Q: What is the target, and where does the binder sit?

A: It is an HMA domain-containing protein from Cyanobacteriota, possibly just one domain of it. The binder, a nanobody, is modelled against a helical surface and the neighboring loops. All structures and binding effects here are computed predictions, not experimental results.

Q: Here are the sequences, each numbered sequentially rather than by an antibody scheme.

Target: MTLQLTVPKLACSACANTITKAIQSIESTAKVQADPKTKLVSIETQAPETKIKEVIAAIGYPSV

Starting nanobody: EVQLVESGGGLVQPGRSLTLSCAASGFTSSSDSMGWYRQAPGKQRELVAAIFDDTPYYADSVKGRFTISRDNAKNSIYLQMNSLRPEDTALYYCAAYIVSDDSFDEYWGQGTQVTVSS

Here is the predicted structure of the unmutated complex.
Amino acid sequence: MTLQLTVPKLACSACANTITKAIQSIESTAKVQADPKTKLVSIETQAPETKIKEVIAAIGYPSV
Amino acid sequence: EVQLVESGGGLVQPGRSLTLSCAASGFTSSSDSMGWYRQAPGKQRELVAAIFDDTPYYADSVKGRFTISRDNAKNSIYLQMNSLRPEDTALYYCAAYIVSDDSFDEYWGQGTQVTVSS
Repeated sequence: MTLQLTVPKLACSACANTITKAIQSIESTAKVQADPKTKLVSIETQAPETKIKEVIAAIGYPSV
Repeated sequence: EVQLVESGGGLVQPGRSLTLSCAASGFTSSSDSMGWYRQAPGKQRELVAAIFDDTPYYADSVKGRFTISRDNAKNSIYLQMNSLRPEDTALYYCAAYIVSDDSFDEYWGQGTQVTVSS
């Protein structure tokens, strides 16, 4: 399934990499595209959306 | 080795307050994220509060009642829980995330029980 989240604090490539690593800690094969310009994170994953949202919120990048 | 030790749980009446503490050892960076999760019987574990770089985040269910704080000199976080409700009854876990350029590591404590009951 593909999730698309808006992450207002996503501002740079370092932020995008941190978000990607956090999501991939839940599912190592998840495909993540995080774009600091649009603030959009697109995730192809089998993991529950609530778990994805929780991990990125916990590291300082809550989604809306 | 990273270790997280929770304390401060207990049995309290509704409307009362508790402060949870989590002491971390083995951490080498103050930029790490730390937080509190809880798991009630028959429910999935949920994020309660987290703190990253002195910026707190709260779940909607606890906003205005719970306050997370961090003492970087002691590698510790605290959760001040006010106006406790029976719905807050859960096993509370401290968690930490260590994020670097090439790794993401997750650590969990053993949990401290909070029971809110008259």

How does the first round go, with F52->R + E106->R?

A: It ranks better and becomes the working design. In CDR2, F52 rests against target I59 and G60, whereas R52 hydrogen-bonds to the backbone of target I59 and lies against G60 and Y61. In CDR3, R106 grazes target V55, where E106 has no stable contact. Arginine's ability to donate hydrogen bonds may help, but the two swaps cannot be separated.

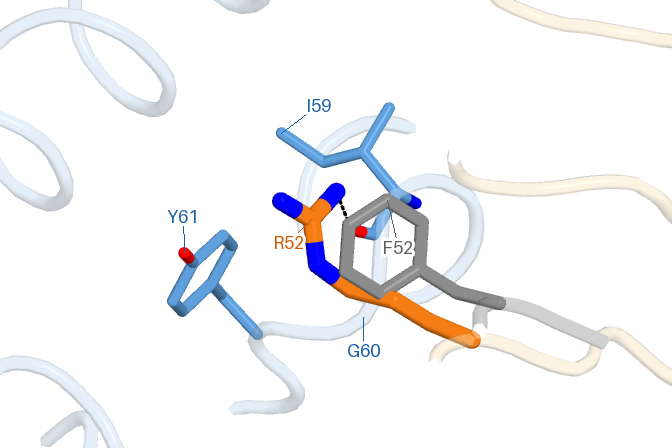
F52->R beside target I59, G60 and Y61, with the old side chain gray, the new one orange and target residues blue. Each close-up shows one of several predicted models, with close polar atoms joined by dashes; the description keeps to bonds found in a majority of the models.

Q: What about R52->F + D54->T + S103->D?

A: This ranks worse. Restoring phenylalanine removes the hydrogen bond to target I59, a plausible cause, and binder L47 loses contact with target A57. Binder position 54 stays off the target, and 103 still only brushes target K21.

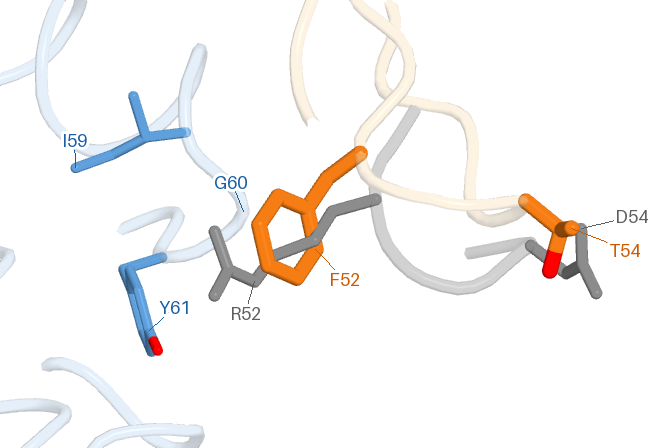
R52->F + D54->T, with target I59, G60 and Y61.

Q: And Y57->I + V99->Y?

A: The calculation strongly disfavors it and finds no reliable pose. In the working design, Y57 in CDR2 covers target A57 and P62, while V99 in CDR3 meets target T18. Losing a flat ring at one spot or adding bulk at the other could spoil the fit.

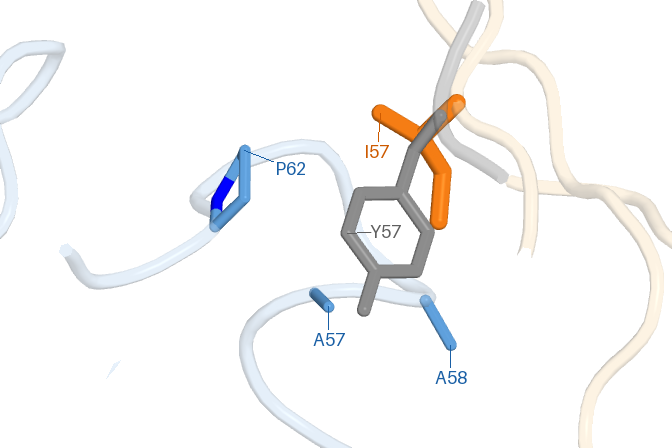
Y57->I near target A57, A58 and P62.

Q: What does S33->G + F104->Y do?

A: It ranks far lower, with no dependable placement. Beforehand, S33 in CDR1 hydrogen-bonds to the backbone of target A58, and F104 in CDR3 sits among target K21, A22, S25 and I59. Glycine removes a side chain, while tyrosine may push a hydroxyl into a largely nonpolar patch.

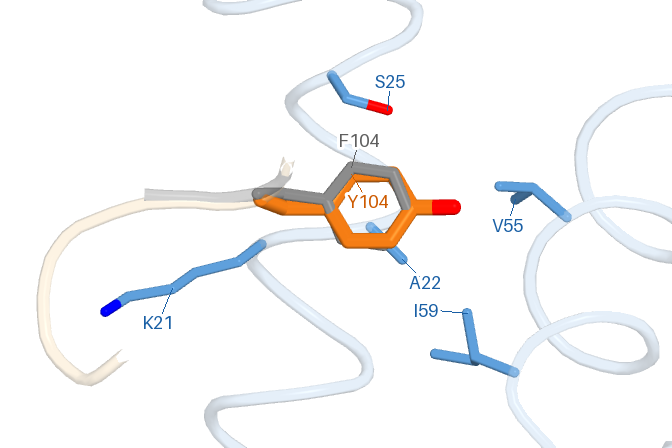
F104->Y near target K21, A22, S25, V55 and I59.

Q: How does T55->Q + Y97->I + V99->I fare?

A: It is predicted to strengthen binding, and all three swaps carry forward. In CDR3, Y97 touches target A58 and I59, and V99 touches target T18; both isoleucines instead converge on target I59. Branched nonpolar side chains plausibly suit that hydrophobic residue. Binder position 55 still skims target K9, while R52 trades packing on target G60 and Y61 for I59.

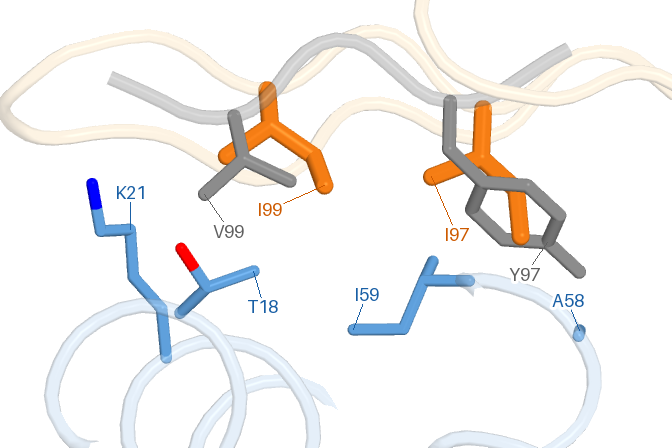
Y97->I + V99->I, with target T18, K21, A58 and I59.

Q: What happens with A50->W + F104->T?

A: It ranks far worse, and no convincing pose emerges. The small A50 in CDR2 sits against target A58, where tryptophan probably lacks room. Threonine also replaces the nonpolar ring of binder F104 with a more polar group.

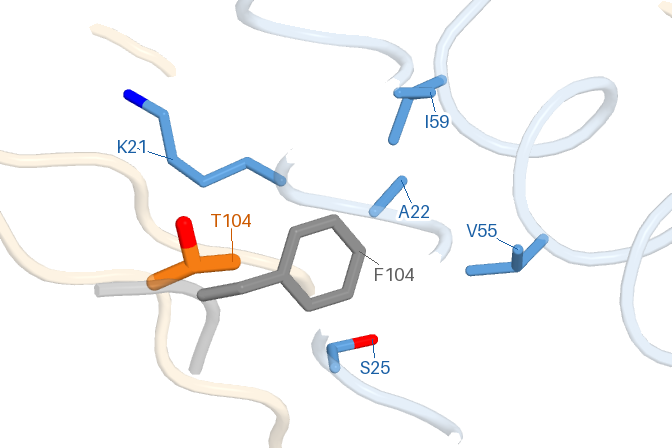
F104->T laid onto the earlier design's pose, near target K21, A22, S25, V55 and I59.

Q: And R52->Y + F104->Y + R106->K?

A: The calculation disfavors it. Y52 touches target I59 and G60 but lacks arginine's hydrogen bond. Y104 keeps target A22 and S25 while losing K21, V55 and I59, and K106 loses the faint contacts with target S25 and V55. Any of the three swaps could contribute.

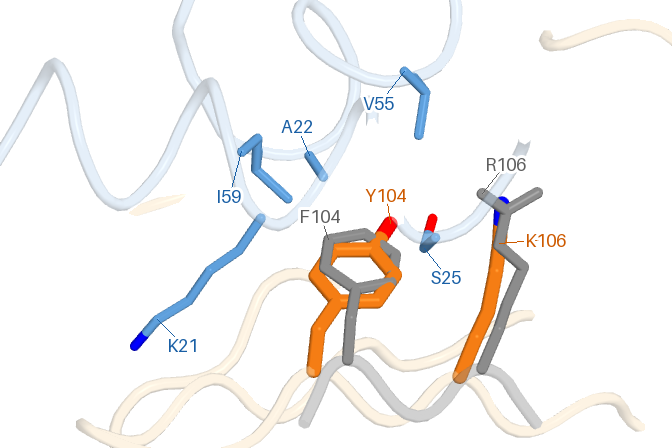
F104->Y + R106->K, with target K21, A22, S25, V55 and I59.

Q: Where does Q55->W + Y57->F + S100->Y rank?

A: Far lower, with a shifted pose. W55 gains packing on target K9 and P62, F57 keeps only target A57, and Y100 loses the backbone hydrogen bond to target K21. Binder D53 gains a salt bridge to target K9, but binder L47, A50 and R52 lose contacts with target E54, A58 and I59. Gains at the edge apparently cannot repay losses at the center.

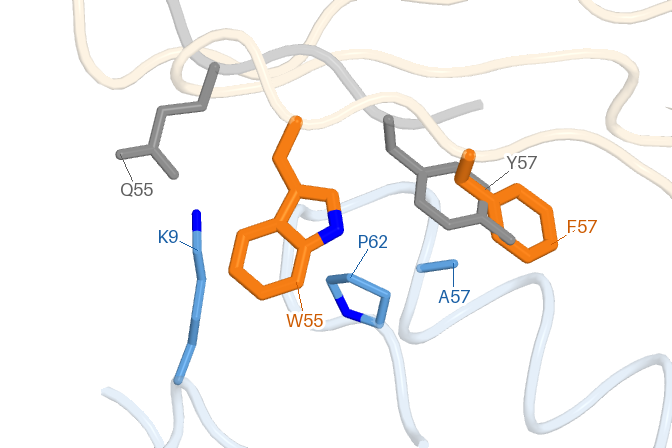
Q55->W + Y57->F beside target K9, A57 and P62.

Q: What about Y57->P + D101->I?

A: It is predicted to weaken binding greatly. P57 retains target P62 but loses target A57. I101 in CDR3 keeps the backbone hydrogen bond to target K21, and binder D53 gains a salt bridge to target K9. Suspicion therefore falls on proline, which removes the aromatic ring and constrains the backbone.

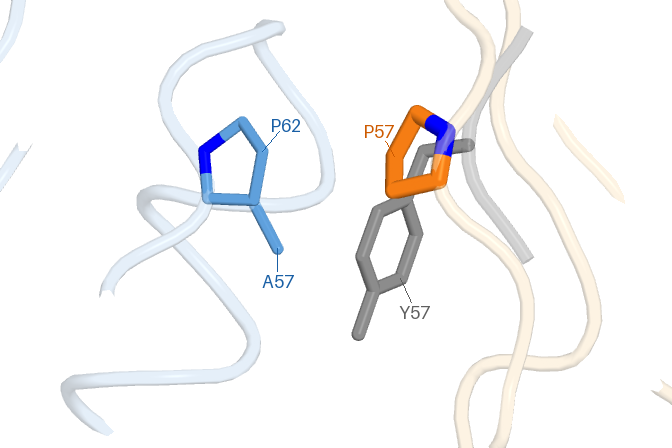
Y57->P beside target A57 and P62.

Q: How about A50->S + S103->G + F104->Y?

A: This round ranks far worse. S50 still meets target A58, and G103 gives up only a faint touch on target K21. Y104 keeps just target A22 from phenylalanine's broad patch, and R52 loses packing on target I59, although binder I97 and I99 gain contacts with target A58 and T18. The added hydroxyls may be poorly suited to these largely nonpolar spots.

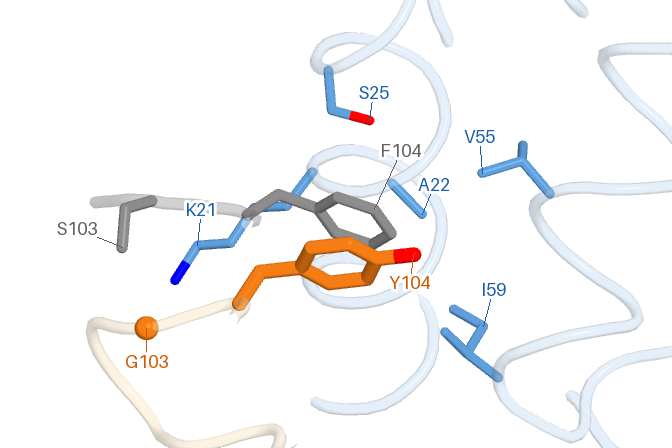
S103->G + F104->Y, with target K21, A22, S25, V55 and I59.

Q: What comes of Y57->R + D101->Q?

A: It is strongly disfavored by the calculation, leaving the pose uncertain. A flexible, charged arginine may be a poor substitute for the ring over target A57 and P62. Glutamine also removes a negative charge near target K21.

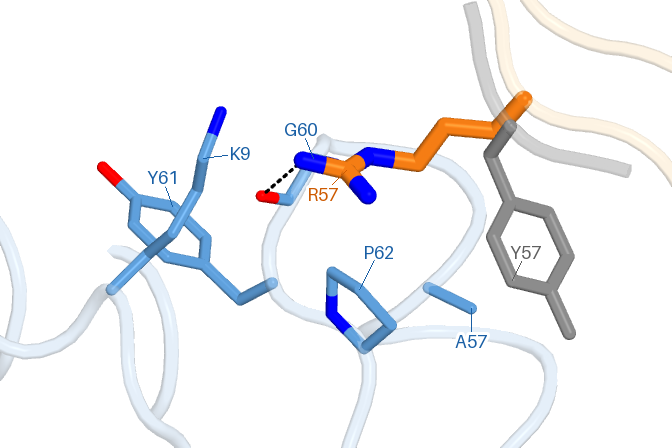
Y57->R near target K9, A57, G60, Y61 and P62.

Q: And S33->Y + A50->E + D101->Y?

A: It ranks far lower and cannot be placed reliably. Binder S33 and A50 both lie against target A58, so a large ring and a carboxylate could bring crowding and buried charge. The effect of the swap at 101, beside target K21, is unclear.

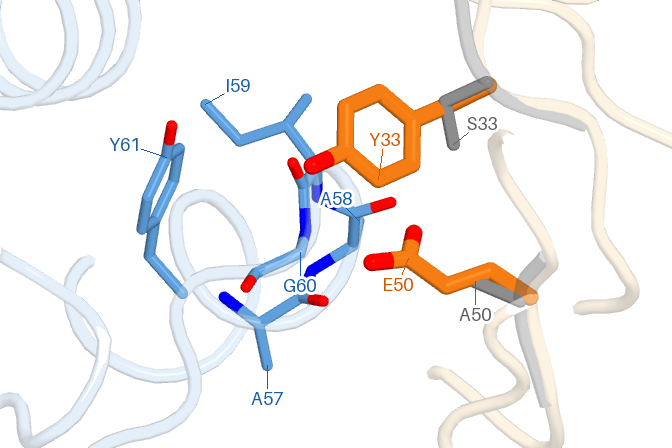
S33->Y + A50->E laid onto the earlier design's pose, near target A57 through Y61.

Q: How does Y57->S + D101->A + S103->D turn out?

A: It ranks far worse. S57 reaches target P62 but no longer A57. Binder A101 loses the backbone hydrogen bond to target K21, and D103 makes no lasting contact. Serine is probably too short to span the surface that tyrosine covers, though the other swaps may contribute.

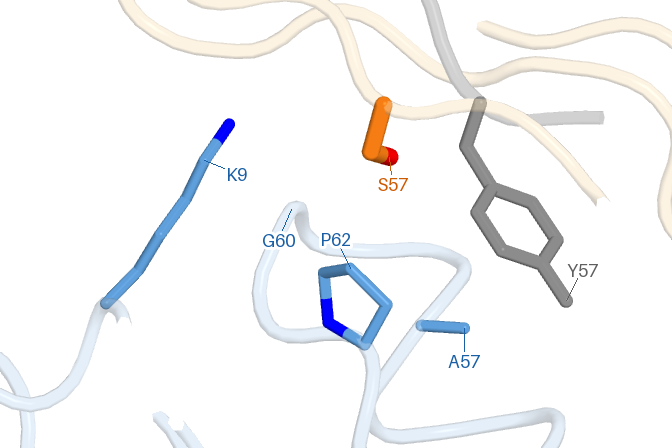
Y57->S near target K9, A57, G60 and P62.

Q: What does Q55->G + I99->R + F104->G give?

A: The swaps are predicted to weaken binding sharply, with no trustworthy pose. Binder I99 and F104 both touch target I59, so a charge at one and no side chain at the other probably dismantle that nonpolar cluster. Binder Q55 has little contact to lose.

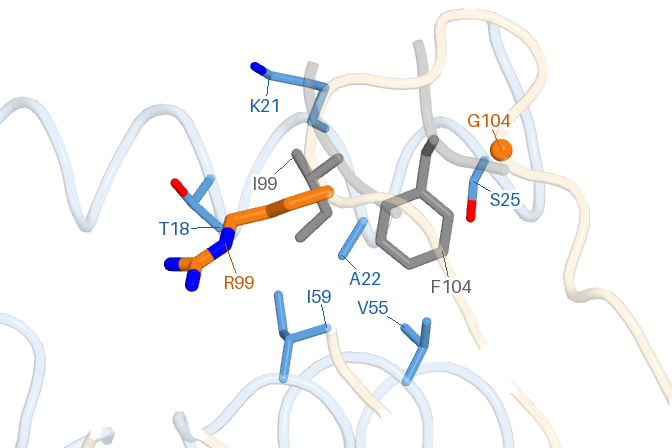
I99->R + F104->G laid onto the earlier design's pose, near target T18, K21, A22, S25, V55 and I59.

Q: And S33->A + F104->V?

A: The calculation favors this pair, and both swaps join the working design. A33 gives up the hydrogen bond to target A58 but stays against target I59. V104 keeps target K21 and A22 while losing S25, V55 and I59, and binder R106 gains a hydrogen bond to the backbone of target S25. The swapped residues' own contacts do not explain the gain; perhaps the compact, still nonpolar valine lets R106 approach.

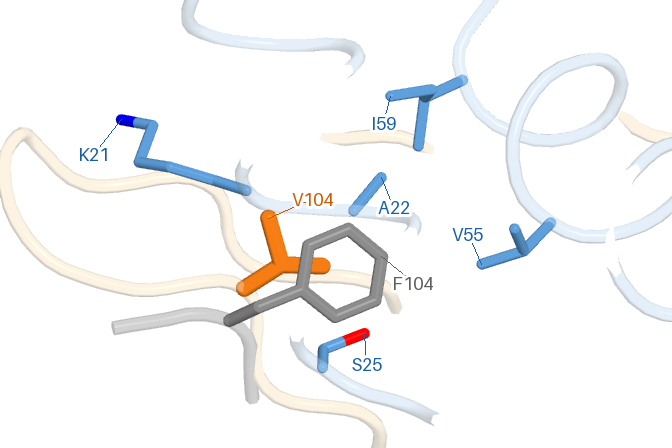
F104->V with target K21, A22, S25, V55 and I59.

Q: What happens with R52->L + D102->M?

A: It ranks far lower, without a reliable pose. Leucine's side chain cannot supply the hydrogen bond that R52 makes to the backbone of target I59. Binder D102 only grazes target K21, so losing arginine seems the likelier cause.

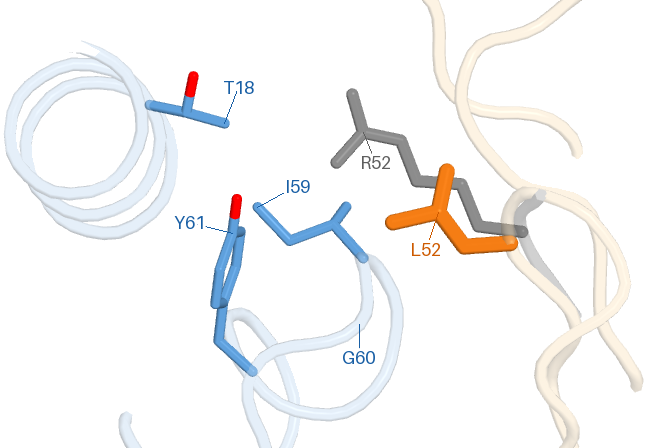
R52->L laid onto the earlier design's pose, near target T18, I59, G60 and Y61.

Q: How does Q55->D + Y57->M + D101->E fare?

A: It is predicted to weaken binding. D55 forms a salt bridge with target K9, but M57 keeps only target A57 and loses P62. Binder positions 100 and 101 also lose their backbone hydrogen bonds to target K21. The new charge pair apparently does not make up for these losses.

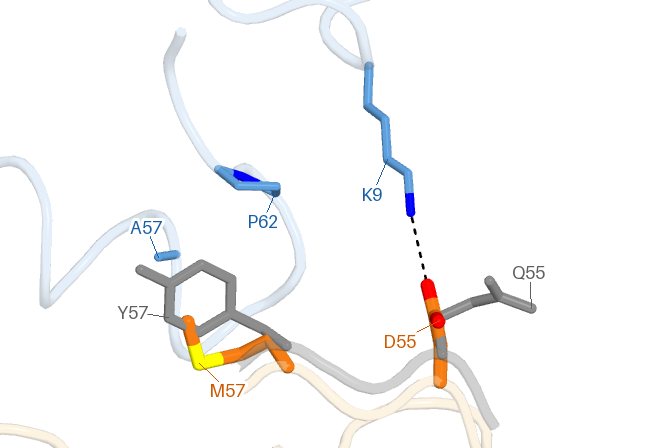
Q55->D + Y57->M beside target K9, A57 and P62.

Q: What about D101->I + S103->N?

A: It ranks about the same, so the working design stays unchanged. I101 only skims target N17 and K21, N103 has no stable contact, and the backbone hydrogen bonds from binder positions 100 and 101 to target K21 disappear. Those bonds and the charge at 101 may therefore matter little, which points toward position 57 in the rounds that change both 57 and 101.

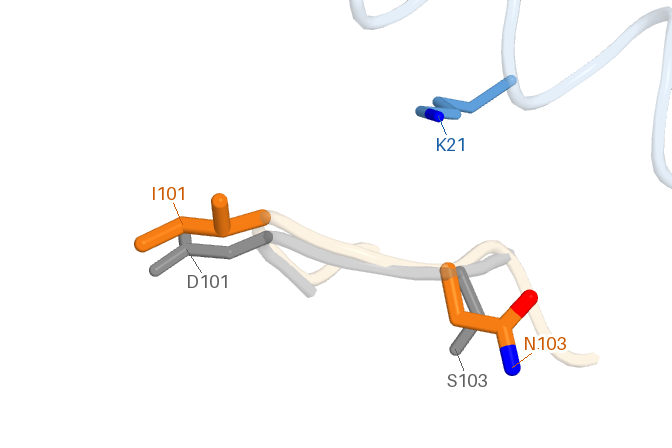
D101->I + S103->N beside target K21.

Q: Which design ranks highest overall?

A: The one carrying S33->A + F52->R + T55->Q + Y97->I + V99->I + F104->V + E106->R. It ranks far better than the start, with moderate confidence in its predicted interface.

Its sequence: EVQLVESGGGLVQPGRSLTLSCAASGFTSSSDAMGWYRQAPGKQRELVAAIRDDQPYYADSVKGRFTISRDNAKNSIYLQMNSLRPEDTALYYCAAIIISDDSVDRYWGQGTQVTVSS

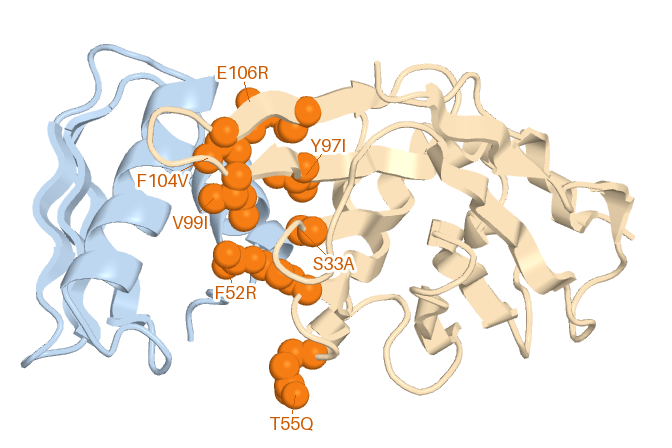
The final complex, with the target pale blue, the binder pale orange and side chains that differ from the start as orange spheres.

Q: So what does this target want from a binder?

A: The predictions favor a nonpolar cluster around target I59, formed by binder A33, I97 and I99, with R52 hydrogen-bonding to that target residue's backbone. Beside it, they favor a small A50 against target A58 and a Y57 spanning target A57 and P62. A compact nonpolar V104 meets target K21 and A22, while R106 hydrogen-bonds to target S25. Framework R45 and L47 add contacts with target K51, E54 and A58, but are never varied.

The calculation disfavors designs that replace R52 or Y57, put bulk at 33 or 50, add charge at 50 or 99, or place glycine or a hydroxyl-bearing side chain at 104. Positions 101 and 103 look more tolerant. Because the swaps always come in groups, each of these preferences remains an inference.